A binder for this site faced a problem of mixed chemistry: how to cover a helical surface where greasy leucine and isoleucine side chains lie beside charged glutamates and arginines. The target was a bacterial hemerythrin domain-containing protein. Every complex here was modelled, so structures and outcomes alike were predictions rather than measurements.

The target sequence: MINALVACLGCEHRKLNGLVTRLALVATRNVDSRDVAAANRDAFEIWEEIRHTLRSHLQIEDELVYSWGERHHAFSGSLLAALNDEREKMRKVLGELPGLSSGADQESQILLEHRATLLALTAILDSHVERYDGEVLPAIRRALFHR

The starting binder: MKKFIDALIEFAEELIDKLKKIVKSGEIAEKVDRAKKRFKKLQKAAKKNENENDEDKEKKIFDLLIALIKDLFKLDDEIEEEEQ

The two are predicted to dock like this:
Amino acid sequence: MINALVACLGCEHRKLNGLVTRLALVATRNVDSRDVAAANRDAFEIWEEIRHTLRSHLQIEDELVYSWGERHHAFSGSLLAALNDEREKMRKVLGELPGLSSGADQESQILLEHRATLLALTAILDSHVERYDGEVLPAIRRALFHR
Amino acid sequence: MKKFIDALIEFAEELIDKLKKIVKSGEIAEKVDRAKKRFKKLQKAAKKNENENDEDKEKKIFDLLIALIKDLFKLDDEIEEEEQ
Repeated sequence: MINALVACLGCEHRKLNGLVTRLALVATRNVDSRDVAAANRDAFEIWEEIRHTLRSHLQIEDELVYSWGERHHAFSGSLLAALNDEREKMRKVLGELPGLSSGADQESQILLEHRATLLALTAILDSHVERYDGEVLPAIRRALFHR
Repeated sequence: MKKFIDALIEFAEELIDKLKKIVKSGEIAEKVDRAKKRFKKLQKAAKKNENENDEDKEKKIFDLLIALIKDLFKLDDEIEEEEQ
């Protein structure tokens, strides 16, 4: 019943893993002064794609998948608490980063001004994907088969 | 977003089919029939929008599908309460 939606989220997690890896590389590498503008442009484009992807992704997880799991008692209280804590941390980090309306000045300075926040985002997203695969998906599968 | 809309459509259709098998008549059955009508309108709108690439319309369809599924969750709850 919920399987197609869960599979779609899994595909998005693979996309996010790729984006996170690329962002971490851009955010940690040393860059010659000649390449600083290109590095900032790359980081900003990766960030914008992550932000766009996460908006729908998190809405579906929050509104449908976690709600479904709660209704079917598929998730333990400790898992629900961890998921809520994760969403709070993610919301804070996403709120600290510039959006599309920030303009060219933010694009050219994103690594200078937001390097630590971008790295925190990559860590949170890595943890998110790991928890989904290791705890959320197994719990959903158990609920579907042990009714 | 298009993959999510397809997945939401599949999920909503399966949920509606489940509910119609369980409830054949009465107030809840009428609510399920109305939800099916909402679903068919959204399914048609999504199919029409596939070639238009209108991001605003796509977002509205996405939000309406989520709202529909949440209403179907509530109907599923109502059925369980009556069985108690």

Each candidate was made from the incumbent, the best design so far, and compared with it.

## Position 8

The first swap put phenylalanine in place of the binder's Leu8, which rested against the target's Leu5 from helix 1. The candidate underperformed badly in silico and was dropped. No reliable binding arrangement emerged, perhaps because the ring needed more room than this spot offered.

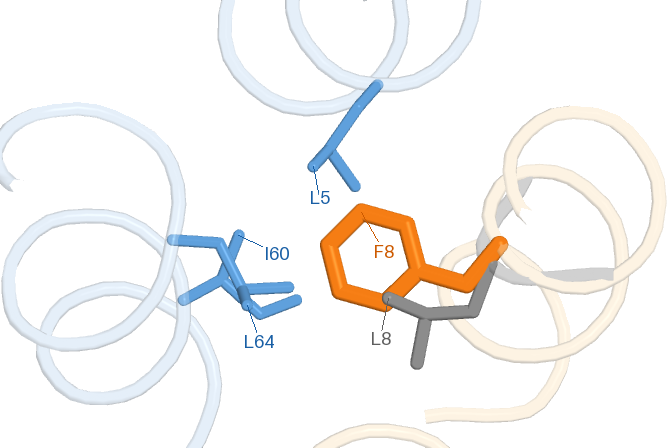
Phenylalanine in place of Leu8, laid onto the earlier pose near the target's Leu5, Ile60 and Leu64, with the old side chain gray, the new one orange and target residues blue. These views use one predicted model apiece and draw its polar contacts as dashes; the text counts only contacts that most of the models share.

## Positions 14 and 73

Next came isoleucine in place of the binder's Glu14, which touched the target's Met1, and serine in place of Phe73, which lay on the target's Leu64, Trp68 and Arg71. In silico, the pair underperformed the incumbent by far. The model could not place it with confidence. Losing a broad ring was a plausible cause, though neither swap was tested alone.

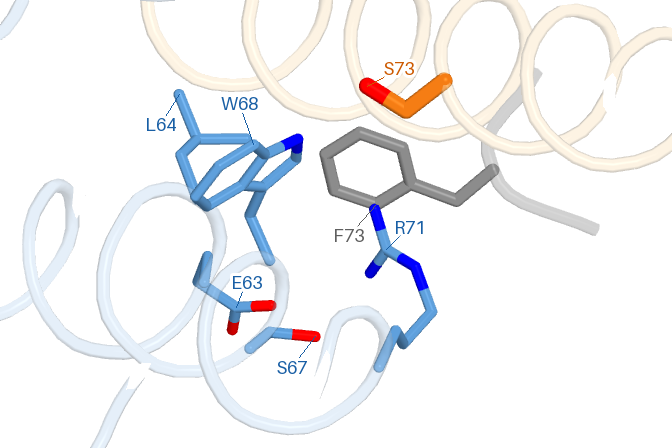
Serine in place of Phe73, near the target's Leu64, Trp68 and Arg71.

## Positions 14 and 59

This candidate carried aspartate in place of the binder's Glu14, beside the target's Met1, and glutamate in place of Lys59, which only grazed the target's Gln59. It outperformed the starting design in silico and became the incumbent. Asp14 still touched Met1, while the binder's Glu59 formed a salt bridge with the target's Arg55. That charge pairing seemed the likelier contributor, but the swaps were never separated.

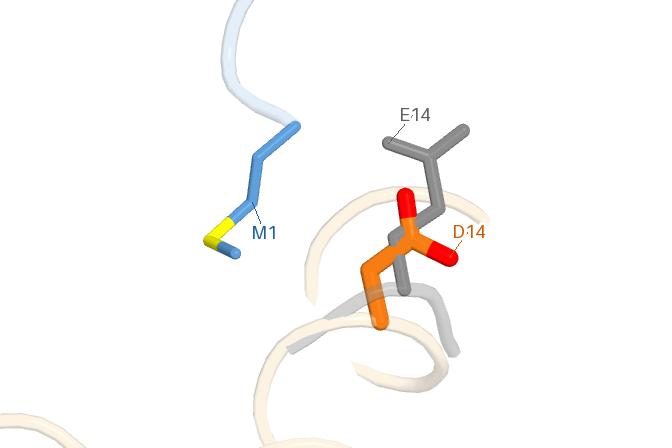
Aspartate in place of Glu14, beside the target's Met1.

## Positions 18 and 73

Arginine went in place of the binder's Lys18, which sat near the like-charged target Arg147, and isoleucine in place of Phe73, the ring on the target's Leu64, Trp68 and Arg71. The result underperformed in silico and was set aside. Arg18 made no lasting contact, Ile73 reached only Arg71, and the binder's Ile66 lost the target's Ile60 and Glu63. Reduced packing may explain this, without singling out either swap.

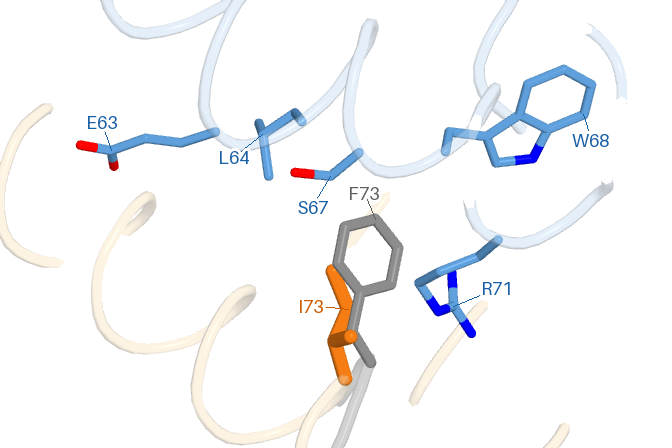
Isoleucine in place of Phe73, near the target's Leu64, Trp68 and Arg71.

## Position 73

Then came tyrosine in place of the binder's Phe73, in helix 3 against the target's Leu64, Trp68 and Arg71. This candidate outperformed the incumbent in silico and replaced it. Tyr73 packed on Leu64 and Arg71, hydrogen-bonded to the Leu64 backbone, and made a backbone hydrogen bond with Arg71. The binder's Lys18 also no longer sat near the target's Arg147. Tyrosine probably helped by keeping the ring while adding a hydroxyl.

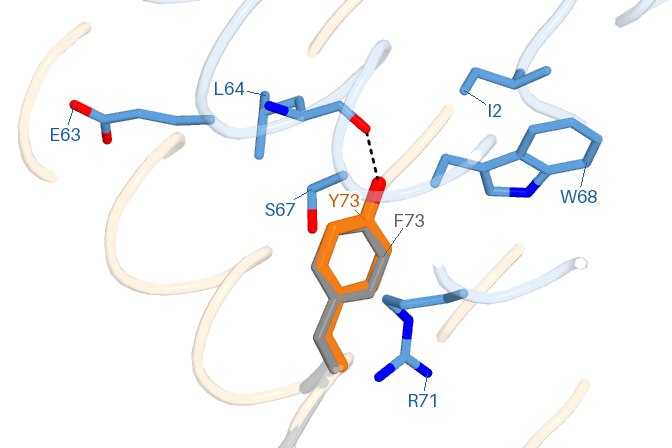
Tyrosine in place of Phe73, near the target's Leu64, Ser67, Trp68 and Arg71.

## Position 18

Tyrosine was also tried in place of the binder's Lys18, by now without a stable target contact. It underperformed in silico, so lysine stayed. Tyr18 did gain a hydrogen bond to the target's Arg147, and the contacts left the decline unexplained.

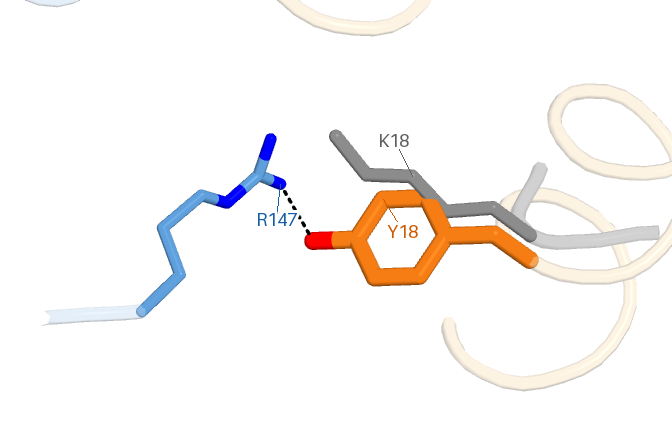
Tyrosine in place of Lys18, near the target's Arg147.

## Position 25

Aspartate in place of the binder's Ser25 altered a loop residue with no lasting hold on the target. The candidate roughly matched the incumbent in silico and was not kept. Asp25 found no partner either, presumably being too distant.

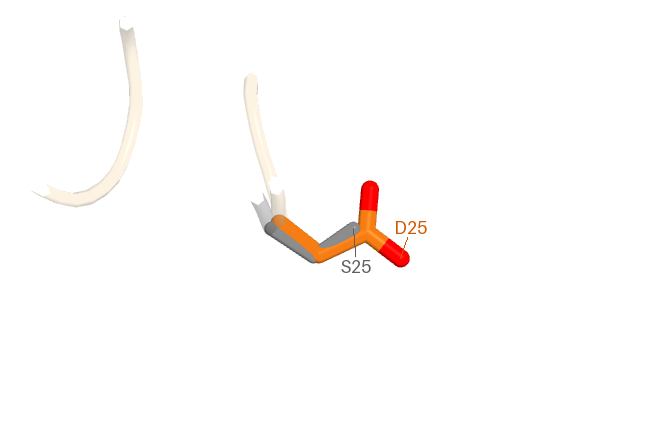
Aspartate in place of Ser25, with no target residue close enough to draw.

## Position 4

Glutamine went in place of the binder's Phe4, whose ring lay against the target's Cys8, Leu9, Glu12, Ser56, His57 and Ile60. In silico it outperformed the incumbent, and it was carried forward.

Gln4 packed on Cys8, Glu12 and Ile60 and hydrogen-bonded to Glu12 and Ser56. Elsewhere, the binder's Ala7 reached the target's Cys8 and its Lys18 reached the target's Met1, while its Leu8 and Ile66 gave up some packing. The pocket was partly polar, and an amide could probably satisfy groups that the ring had merely covered.

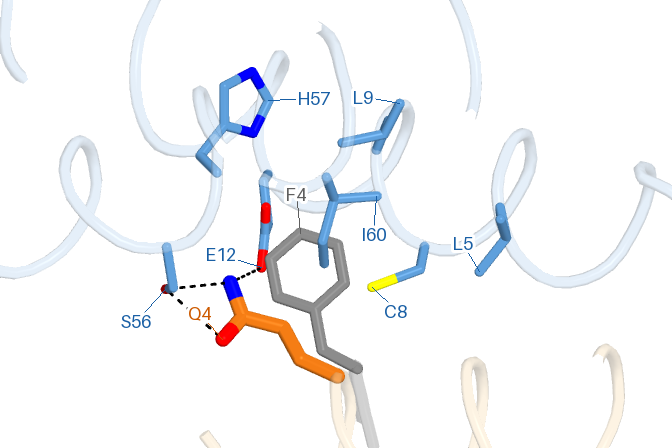
Glutamine in place of Phe4, among the target's Cys8, Glu12, Ser56 and Ile60.

## Position 80

Lysine in place of the binder's Glu80 reversed a charge on helix 3 that had no regular target partner. Performance in silico was about level, and the incumbent stood. Lys80 also stayed unpaired, and the binder's Tyr73 lost its backbone hydrogen bond with the target's Arg71 at no evident cost.

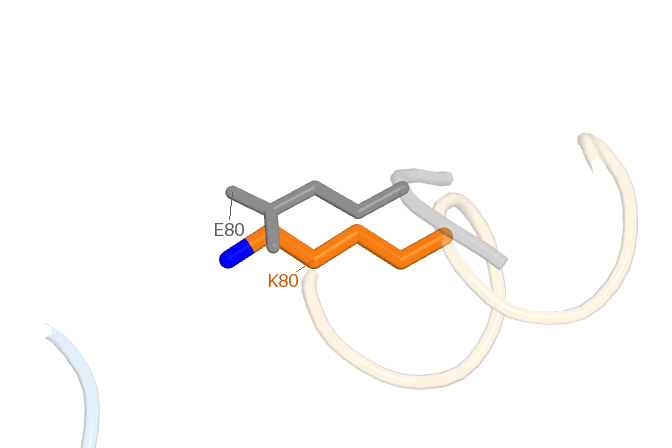
Lysine in place of Glu80, with no target residue within drawing range.

## Positions 8 and 10

Here arginine went in place of the binder's Leu8, which brushed the target's Leu5 and Leu64, and glutamine in place of Glu10, which leaned on the target's Ala4. The candidate underperformed heavily in silico and was discarded. Its placement on the target was uncertain. A long, charged side chain among leucines was a reasonable suspect, although Gln10 could have contributed.

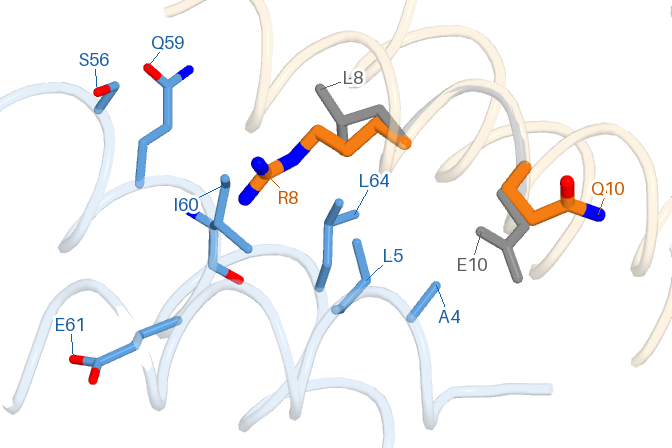
Arginine in place of Leu8 and glutamine in place of Glu10, laid onto the earlier pose near the target's Ala4, Leu5, Ile60 and Leu64.

## Position 69

Tyrosine in place of the binder's Ile69 changed a residue packed against the target's Leu64. It underperformed in silico by a wide margin and was not retained. Tyr69 still touched Leu64, and the binder's Asp76 gained a salt bridge with the target's Arg71, but its Tyr73 lost the target's Trp68. The added bulk may have disturbed that neighbouring ring.

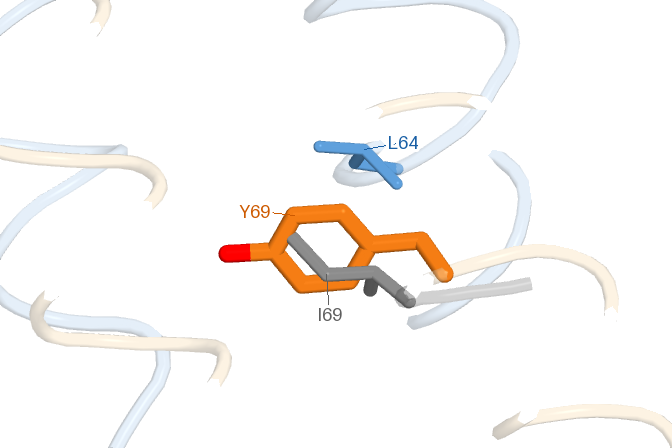
Tyrosine in place of Ile69, beside the target's Leu64.

## Positions 66 and 76

This candidate had leucine in place of the binder's Ile66, which lay on the target's Glu63 and Leu64, and tryptophan in place of Asp76, which had no consistent contact. The incumbent stayed, as the pair underperformed in silico. Leu66 added the target's Gln59, and Trp76 lay on the target's Arg71 and His72. However, the binder's Tyr73 lost its Trp68 packing and its backbone bond with Arg71, which may have outweighed those additions. Either swap could have been responsible.

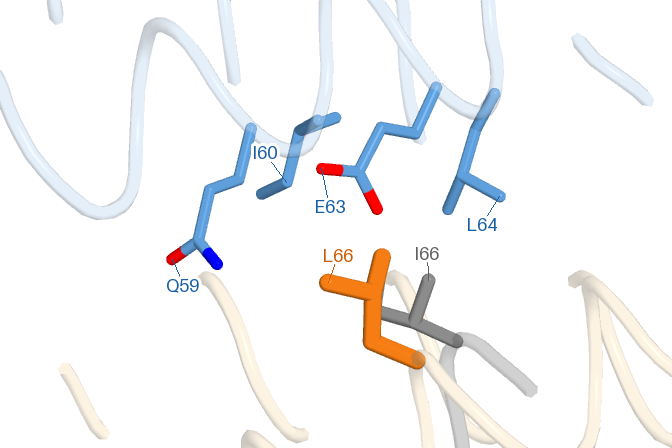
Leucine in place of Ile66, near the target's Gln59, Glu63 and Leu64.

## Position 27

Aspartate in place of the binder's Glu27 shortened a helix 2 side chain that stood clear of the target. In silico, it neither outperformed nor underperformed appreciably, so glutamate remained. Asp27 kept the same charge and likewise had no steady contact.

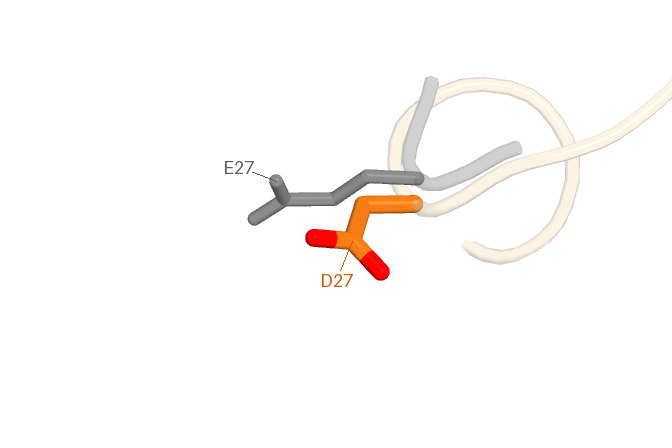
Aspartate in place of Glu27, with no target residue near enough to show.

## Position 66

Asparagine went in place of the binder's Ile66, which rested on the target's Glu63 and Leu64. This swap underperformed severely in silico and was left behind. No dependable complex was predicted, suggesting that a small polar amide could not replace hydrophobic packing against Leu64.

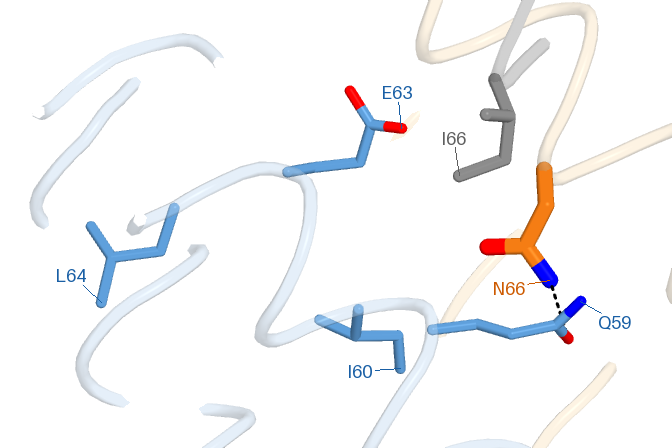
Asparagine in place of Ile66, near the target's Ile60, Glu63 and Leu64.

## Position 11

Isoleucine was put in place of the binder's Phe11, which covered the target's Met1, Ile2 and Leu5. The incumbent held, because the candidate greatly underperformed in silico. Ile11 touched the target's Ala4 and Leu5 but missed Met1 and Ile2, and the binder's Lys18 lost Met1 too. The ring's reach apparently mattered beyond simple greasiness.

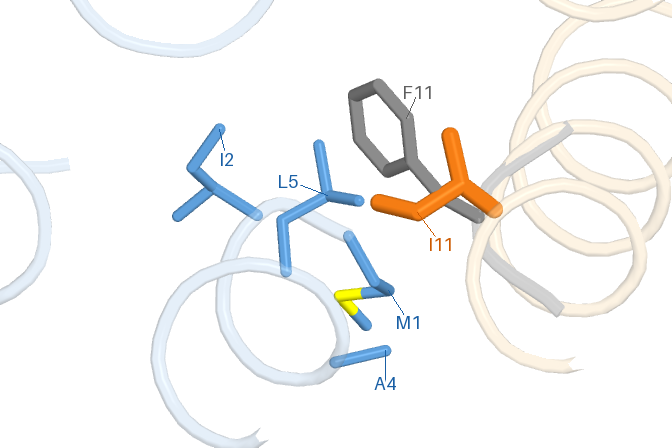
Isoleucine in place of Phe11, near the target's Met1, Ile2, Ala4 and Leu5.

## Positions 4 and 77

Valine went in place of the binder's Gln4, hydrogen-bonded to the target's Glu12 and Ser56, and threonine in place of Asp77, salt-bridged to the target's Arg71. Together they underperformed steeply in silico and were not adopted. Val4 touched only the target's Cys8, and the binder's Ile66 lost the target's Glu63. Thr77 hydrogen-bonded to Arg71, whose salt bridge passed to the binder's Asp76. The poorly filled pocket probably hurt, though the two effects could not be separated.

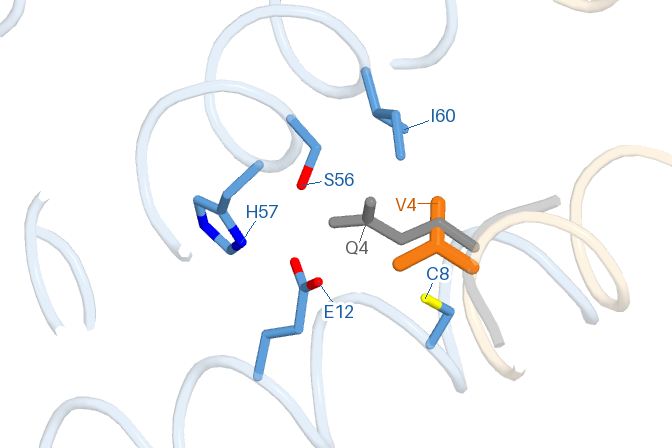
Valine in place of Gln4, near the target's Cys8, Glu12, Ser56 and Ile60.

## The overall best

The best design carried Gln4, Asp14, Glu59 and Tyr73. It far outperformed the start in silico, with a confidently predicted interface.

Its sequence: MKKQIDALIEFAEDLIDKLKKIVKSGEIAEKVDRAKKRFKKLQKAAKKNENENDEDKEEKIFDLLIALIKDLYKLDDEIEEEEQ

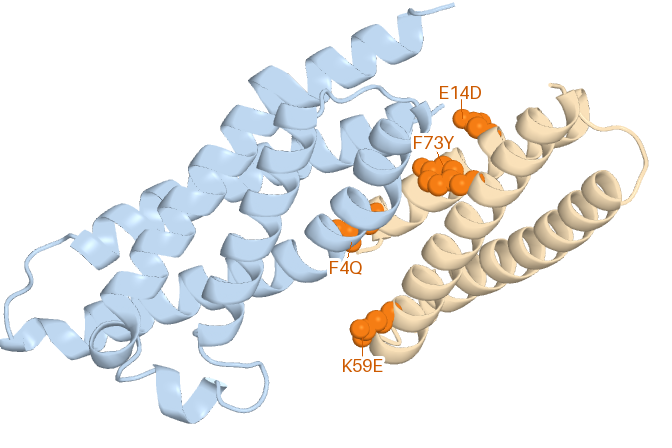
The whole final complex, with the target pale blue, the binder pale orange and side chains that differ from the start as orange spheres.

The predictions favored a hydrophobic centre with well-matched polar edges. On binder helix 1, that meant a hydrogen-bonding amide at position 4 for the target's Glu12 and Ser56, leucine at 8, and an aromatic ring at 11 over the target's Met1, Ile2 and Leu5.

On helix 3, they favored isoleucines at 66 and 69 against the target's Leu64, and tyrosine at 73 across its Leu64, Trp68 and Arg71. The binder's Phe62, never varied, covered the target's Ser56, Gln59 and Ile60. The binder's Glu59, Lys70 and Asp77 paired with the target's Arg55, Glu63 and Arg71, respectively, though none was tested alone.

The predictions argued against extra bulk at binder positions 8 and 69, a small polar residue at 66, and giving up the rings at 11 and 73. The swaps at 25, 27 and 80 made little difference, and a new contact alone did not ensure better predicted binding.